Side-chain changes in a minibinder against an XRE family transcriptional regulator

The target was a transcriptional regulator of the XRE family.

Target sequence: MLNQALKLTRQFHRMSQAALAEKLSISKSYLSELESGKKIPTIDILERYSATFKVPTSSFLIFSENIATGETAFKPAKKALRIMEWIAESADEEN

Starting binder sequence: SNLREDIRVVKRLIKIEERIIDFIEEIARRREEGEDELTEKEEEAIEVLLEFYGQKDFDGLVGQLPHIKEFLDFLRFMLRDLEEELENQ

Here is the predicted structure of the unmutated complex.
Amino acid sequence: MLNQALKLTRQFHRMSQAALAEKLSISKSYLSELESGKKIPTIDILERYSATFKVPTSSFLIFSENIATGETAFKPAKKALRIMEWIAESADEEN
Amino acid sequence: SNLREDIRVVKRLIKIEERIIDFIEEIARRREEGEDELTEKEEEAIEVLLEFYGQKDFDGLVGQLPHIKEFLDFLRFMLRDLEEELENQ
Repeated sequence: MLNQALKLTRQFHRMSQAALAEKLSISKSYLSELESGKKIPTIDILERYSATFKVPTSSFLIFSENIATGETAFKPAKKALRIMEWIAESADEEN
Repeated sequence: SNLREDIRVVKRLIKIEERIIDFIEEIARRREEGEDELTEKEEEAIEVLLEFYGQKDFDGLVGQLPHIKEFLDFLRFMLRDLEEELENQ
């Protein structure tokens, strides 16, 4: 799911793979592999996406159900998601 | 194979982002009216959001609203794409 989110983020912003690869300082072929799911992005790469699109790195990590790479921030992202769900439930209770 | 699960996840994220926006806007509205007191739950929620969005204070969170709203628009775009993909199966 992360690879699809990366691809759709680029498409949502109407960028070519070549244009985004240049902004991220990676090769076009590497970007294509990230978007197809052939390669998993490192945290450094996700931070470049975050800076480019103004989306927290943890927001991209939520799309990865199980980021078991050595560079994953899965536990912090999962913890943050649980607390945000609690916020959503608390807002419903205030009614 | 799990297109339905992906749709479910994105729908859940949309609901969460909508609630975050509503929460920040409600607290901002109360502060503009002079109502500065927060419940313990509201204080905890703000602390989590500050860390998540990398902001120092609540005014910083308000400054993030345009970016959070853009991310919500992206999630809706993603949902439409996934639903169209499901229809084509």

All structures were computer models, and all effects on binding were predicted from them rather than measured.

1. The binder was altered by F71W, in its third helix, and its predicted grip on the target was thereby greatly tightened. Phe71 had rested against Val55, Ser59 and Phe63 of the target. Tryptophan kept all of these partners and also reached the target's Phe60. Its larger, two-ring side chain probably filled this mostly nonpolar site more completely than a phenyl ring could. The change was carried forward, and this design became the baseline.

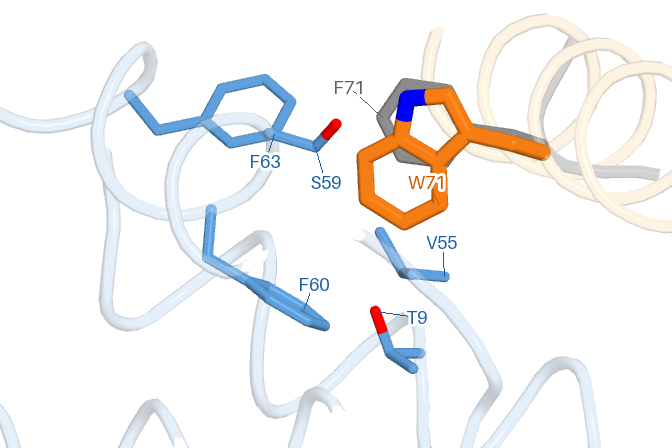
F71W is shown with the old side chain in gray, the new one in orange, and target residues Thr9, Val55, Ser59, Phe60 and Phe63 in blue. Only one of the repeated predictions is pictured each time, with dashes for its possible hydrogen bonds; some don't hold up in repeat predictions, and the text doesn't count them.

2. The prediction for F74M, also in the third helix, was that it weakened binding greatly. In the baseline, Phe74 lay across Ala5, Leu8, Thr9 and Phe12 on a target helix. Methionine retained these contacts except the one with Thr9. Elsewhere, the binder's Asp81 lost touch with target Leu8, while its Glu70 gained packing and a hydrogen bond with target His13. A slender, flexible chain was apparently a poor substitute for a broad ring, even though both are hydrophobic. Phe74 was retained.

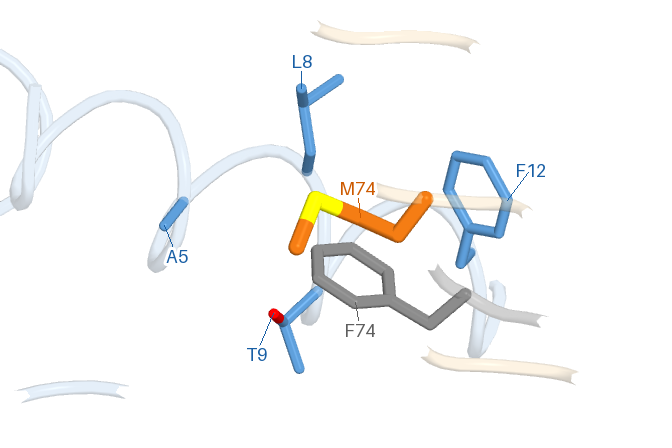
F74M is shown with target residues Ala5, Leu8, Thr9 and Phe12.

3. F52Q in the binder's second helix, when compared with the baseline, produced far looser predicted binding. Phe52 had touched Pro56, Ser58, Ala80 and Met84, bridging two separate stretches of the target chain. Glutamine stayed against Pro56 and formed a hydrogen bond with Ser58, but no longer reached Ala80 or Met84. The binder also gained a contact from Phe23 to target Ile87 and lost one from Asp73 to target Phe12. The new hydrogen bond seemingly could not repay the loss of nonpolar packing, and the baseline stood.

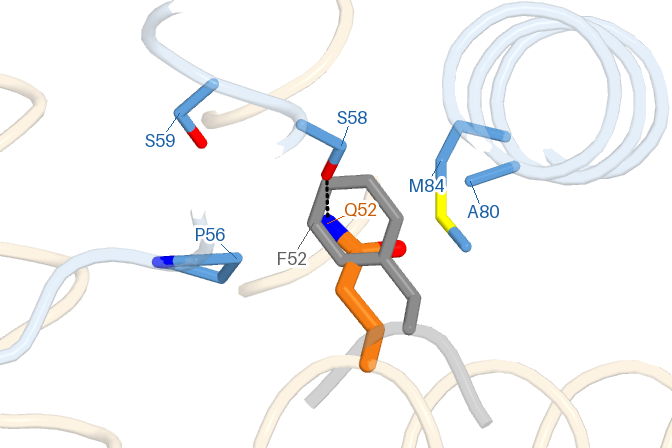
F52Q is shown among target residues Pro56, Ser58, Ser59, Ala80 and Met84.

4. H67E, in the third helix, seemed to hurt binding in the model. His67 had leaned on Lys54 in a target loop, whereas glutamate only grazed it. The binder's Phe23 and Leu49 picked up contacts with target Ile87 and Met84, respectively, and its Asp73 parted from target Phe12. An acid placed near a lysine might look attractive, but no salt bridge appeared, so the change may have surrendered a useful fit without supplying a charge pair in return. It was not kept.

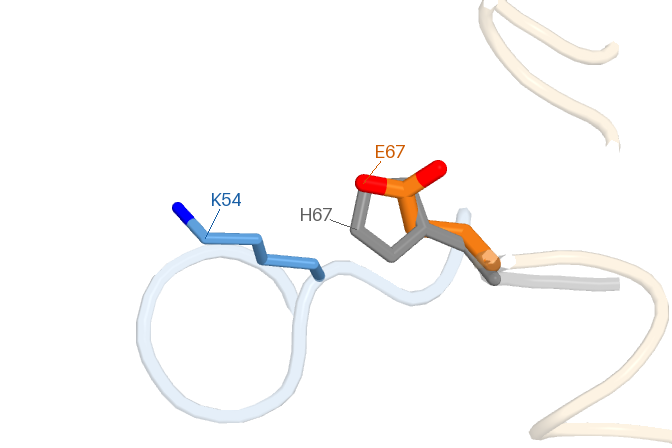
H67E is shown beside target Lys54.

5. With the change D73E in the third helix, the binder's computed hold on the target stayed about as it was. Asp73 had lain against the target's Phe12, and glutamate did the same. The added methylene group lengthened the side chain while preserving both its charge and its partner, which plausibly explained the small effect. The baseline kept Asp73.

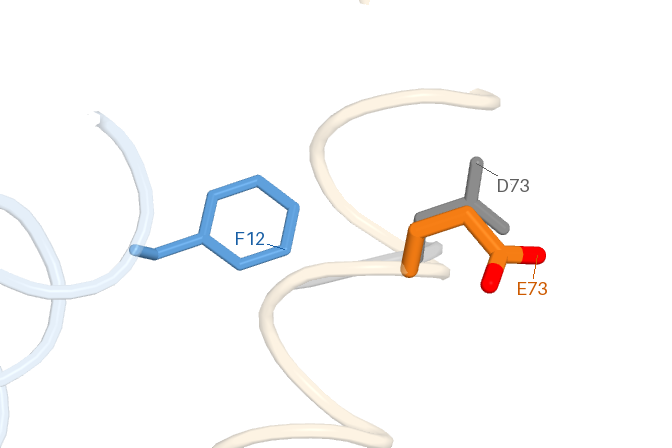
D73E is shown beside target Phe12.

6. The models suggested that F52L, in the second helix, weakened binding severely. Whereas Phe52 had spanned the target's Pro56, Ser58, Ala80 and Met84, the leucine design could not be placed on the target with confidence, so its contacts could not be read. Taken with the glutamine result, this implied that nonpolar character alone was insufficient at position 52. The reach and flat shape of the ring probably mattered as well, and Phe52 stayed.

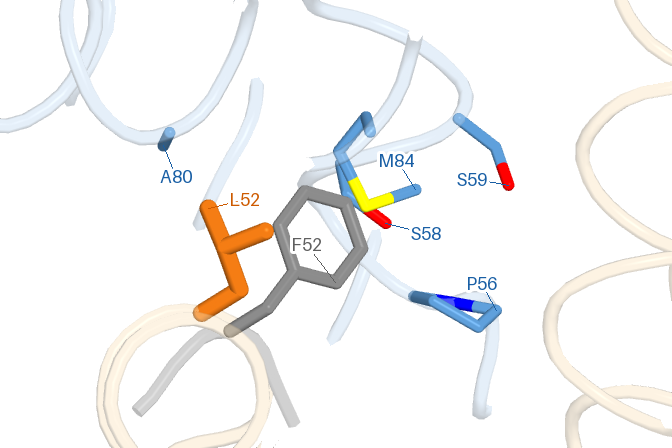
F52L is shown with target residues Pro56, Ser58, Ser59, Ala80 and Met84.

7. Set against the baseline, H67W in the third helix gave looser predicted binding. Tryptophan lay against the target's Lys54 just as histidine had, so the contacts did not explain the decline. Since both an acid and a larger aromatic residue had fared worse, the compact, polar ring of histidine may have been the better match for this loop. His67 was retained.

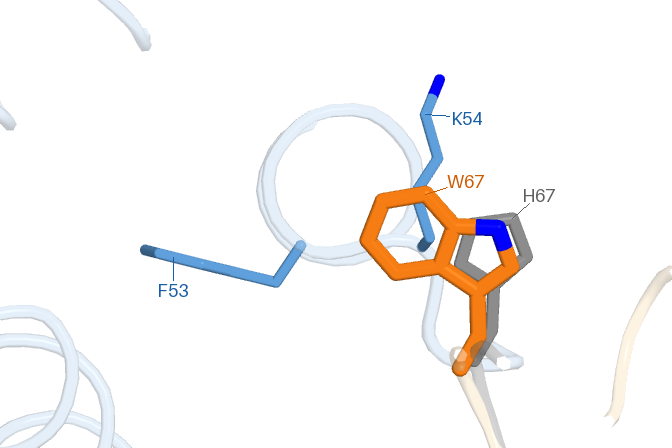
H67W is shown with target residues Phe53 and Lys54.

8. F74L, in the third helix, appeared to do great harm to modelled binding. Leucine preserved the contacts of Phe74 with target Leu8, Thr9 and Phe12, but fell short of Ala5. The binder's Asp73 also lost target Phe12. Gains elsewhere did not compensate: binder Phe23 met target Ile87, binder Leu49 met target Met84, and binder Glu70 formed a hydrogen bond with target His13. Methionine and leucine had each left a different part of the same patch uncovered, which suggested that the breadth of the phenyl ring was needed to span it. The baseline was unchanged.

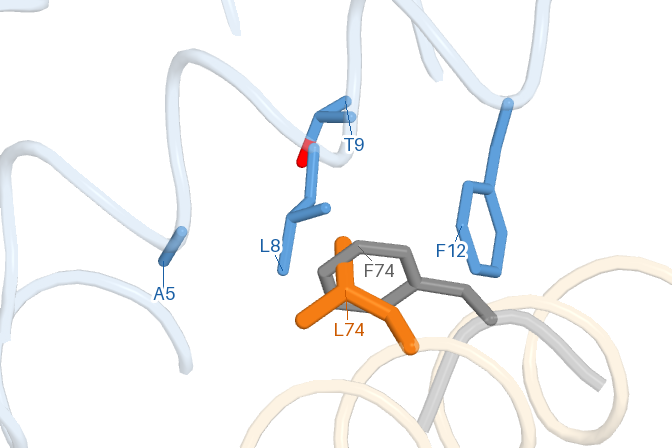
F74L is shown against target residues Ala5, Leu8, Thr9 and Phe12.

9. The third helix was altered by D81I, and the binder's predicted grip was thereby greatly loosened. Asp81 had touched the target's Leu8, a nonpolar neighbor that might have been thought to prefer isoleucine. The altered design, however, yielded no reliable bound arrangement, leaving no contacts to account for the result. One possibility was that a charged group suited a partly exposed position better than a branched hydrocarbon did. Asp81 was kept.

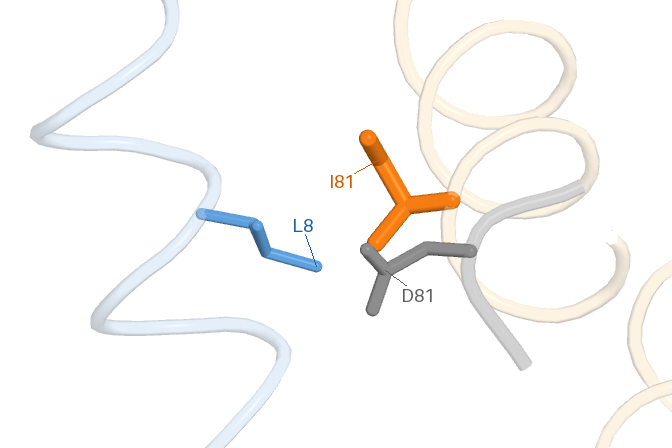
D81I is shown beside target Leu8.

10. The computed verdict on W71I, in the third helix, was that it weakened binding sharply. Trp71 had engaged Val55, Ser59, Phe60 and Phe63 of the target, but with isoleucine the binder's placement became uncertain. Isoleucine is much smaller and branches close to the backbone, so it probably could not reach across a site that had favored tryptophan over phenylalanine. Trp71 remained in the baseline.

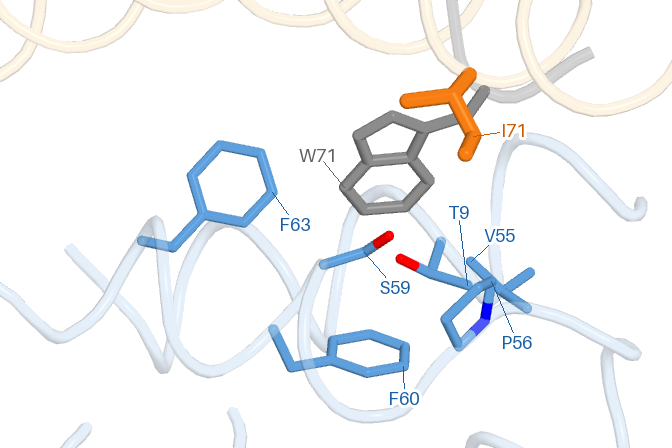
W71I is shown among target residues Thr9, Val55, Pro56, Ser59, Phe60 and Phe63.

11. R19A in the binder's first helix produced predicted binding roughly equivalent to that of the baseline. Arg19 had rested on the target's Ala88 and formed a salt bridge with its Asp92. Alanine gave up the bridge, kept Ala88 and added target Ile87. The binder's Phe23 also met Ile87, and its Ala45 met target Trp86. Either the charge pair contributed little, as is common for salt bridges exposed to water, or the new packing offset its loss. The change was not carried forward.

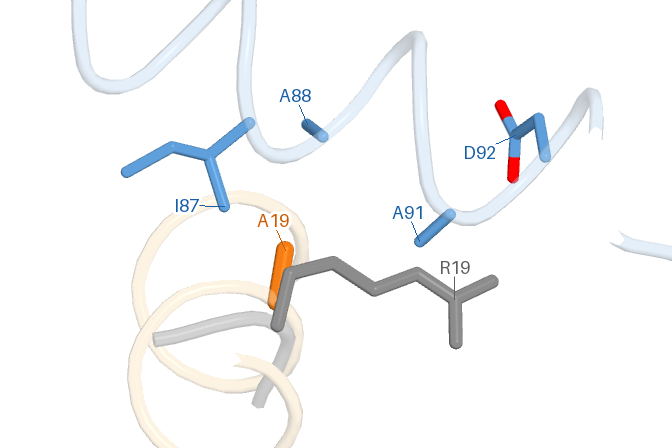
R19A is shown with target residues Ile87, Ala88, Ala91 and Asp92.

12. D73I, in the third helix, seemed to hurt predicted binding badly. Asp73 had been in contact with the target's Phe12, but no trustworthy model of the complex emerged with isoleucine. Because glutamate had been tolerated here, the position appeared to favor a charged or polar side chain, or perhaps to disfavor branching next to the backbone. As at position 81, having a nonpolar neighbor on the target did not make isoleucine a good replacement for aspartate. The baseline stood.

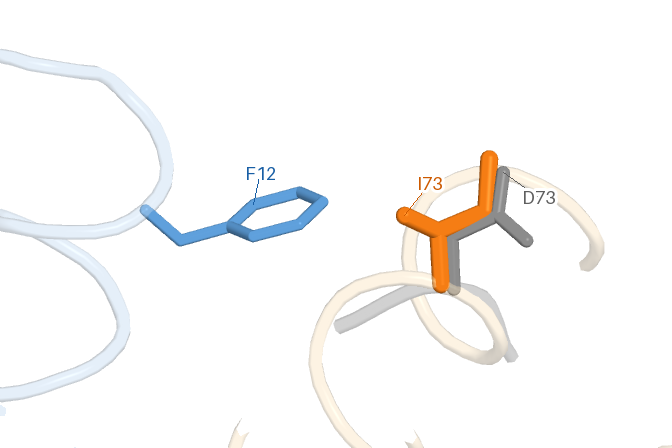
D73I is shown beside target Phe12, with the variant superimposed on the earlier design's pose.

13. The binder was altered by L82F, in the third helix, and its modelled grip on the target was thereby tightened. Leu82 had only brushed the target's Gln4. Phenylalanine settled against Gln4 and extended to target Leu8, which was already in contact with the binder's Phe74, Phe77, Met78 and Asp81. The larger ring probably widened an existing patch of packing at a spot where leucine had been too short. This design, carrying both F71W and L82F, became the baseline.

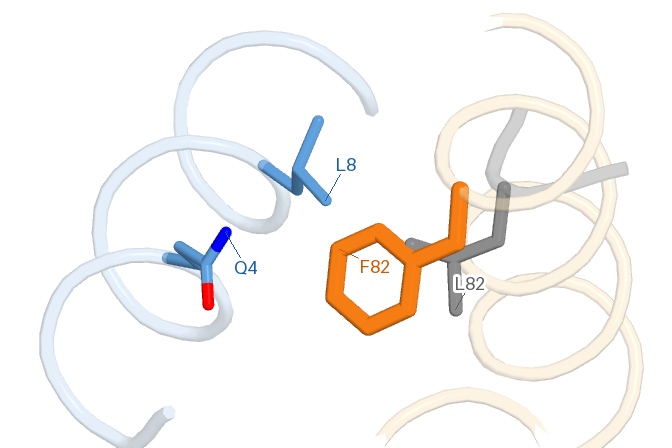
L82F is shown with target residues Gln4 and Leu8.

14. The prediction for L49H, in the second helix, was much weaker binding. Leu49 had made only glancing contact with the target's Met84. Histidine lay instead against target Ile83 and Trp86, and the binder's Phe52 gained a contact with target Lys79. These added contacts did not explain the loss. A possible cause was the cost of drawing histidine's polar nitrogens away from water into nonpolar surroundings, with no hydrogen bond to the target in exchange. Leu49 was retained.

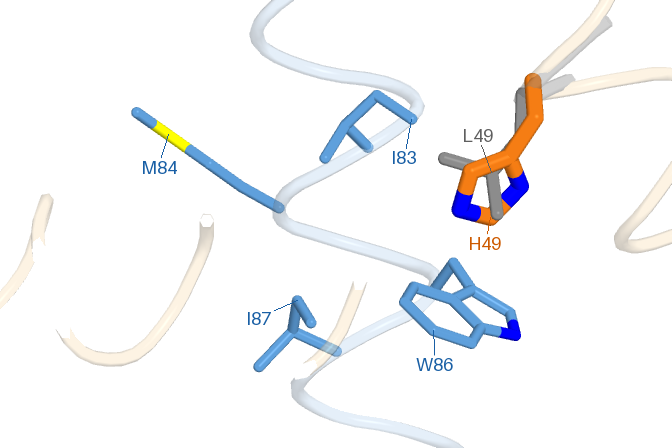
L49H is shown among target residues Ile83, Met84, Trp86 and Ile87.

15. D6N in the first helix, when compared with the baseline, gave about the same computed binding. Aspartate and asparagine both rested against the target's Met1, and the binder's Phe77 gained a contact with target Gln11. The acid and the amide are nearly alike in shape, so the negative charge at position 6 appeared to matter little. The baseline kept Asp6.

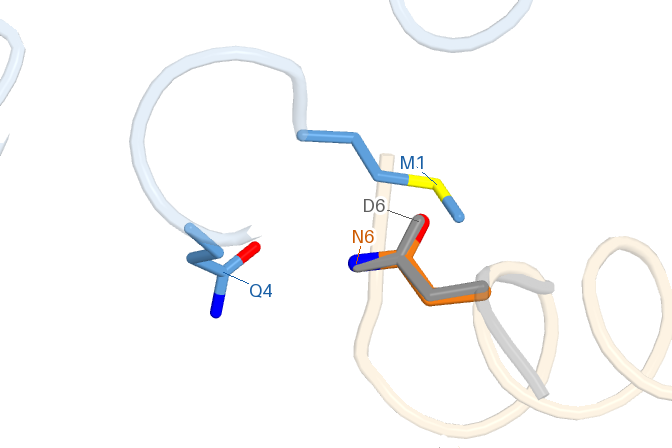
D6N is shown with target residues Met1 and Gln4.

16. W71L, in the third helix, appeared to damage predicted binding severely. Trp71 had fitted against the target's Val55, Ser59, Phe60 and Phe63, whereas the leucine design found no dependable position on the target. Leucine sits comfortably in helices, so the similar result with isoleucine was unlikely to reflect branching near the backbone alone. The order of preference, with tryptophan above phenylalanine and neither aliphatic residue giving a credible complex, pointed to a need for a large aromatic surface. Trp71 was kept.

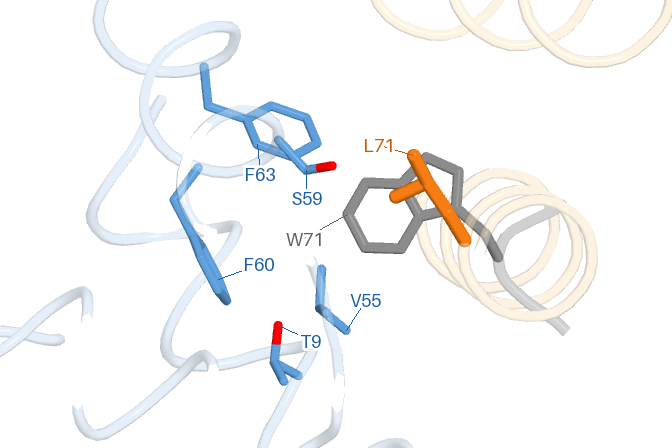
W71L is shown with target residues Thr9, Val55, Ser59, Phe60 and Phe63.

The best design overall was design 13, which differed from the starting binder by F71W and L82F. It was predicted to bind far better than the starting binder, and its interface was modelled with confidence.

Final binder sequence: SNLREDIRVVKRLIKIEERIIDFIEEIARRREEGEDELTEKEEEAIEVLLEFYGQKDFDGLVGQLPHIKEWLDFLRFMLRDFEEELENQ

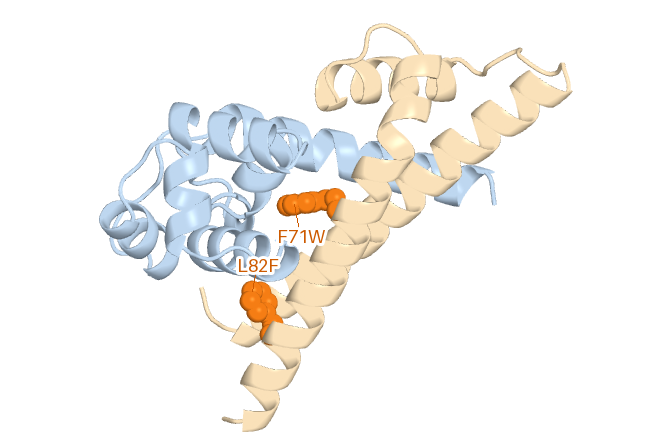
The whole final complex is shown with the target in pale blue, the binder in pale orange, and the side chains changed by F71W and L82F as orange spheres.

For this target, the predictions favored aromatic side chains at the binder positions that carried the interface. Position 71 was best served by tryptophan, set against the target's Val55, Ser59, Phe60 and Phe63. Phenylalanine was preferred at position 52, where it linked target Pro56 and Ser58 with Ala80 and Met84, and at position 74, where it covered target Ala5, Leu8, Thr9 and Phe12. Another phenylalanine at position 82 brought a smaller gain beside target Gln4 and Leu8. The binder's Leu13, Ile16, Ile20, Leu75, Phe77 and Met78 supplied further nonpolar contacts, and its Arg12 paired with target Glu85, but their importance was not tested.

Around these anchors, the predictions favored keeping histidine at binder position 67, leucine at 49, aspartate at 81 and either acidic residue at 73, while the charges at 6 and 19 could each be removed with little effect. They argued against trading the rings at 52, 71 and 74 for smaller or nonaromatic side chains, placing histidine at 49, putting glutamate or tryptophan at 67, and replacing the aspartates at 73 and 81 with isoleucine. Added bulk improved predicted binding where an already nonpolar side chain grew to reach another nonpolar target residue while keeping the partners it had.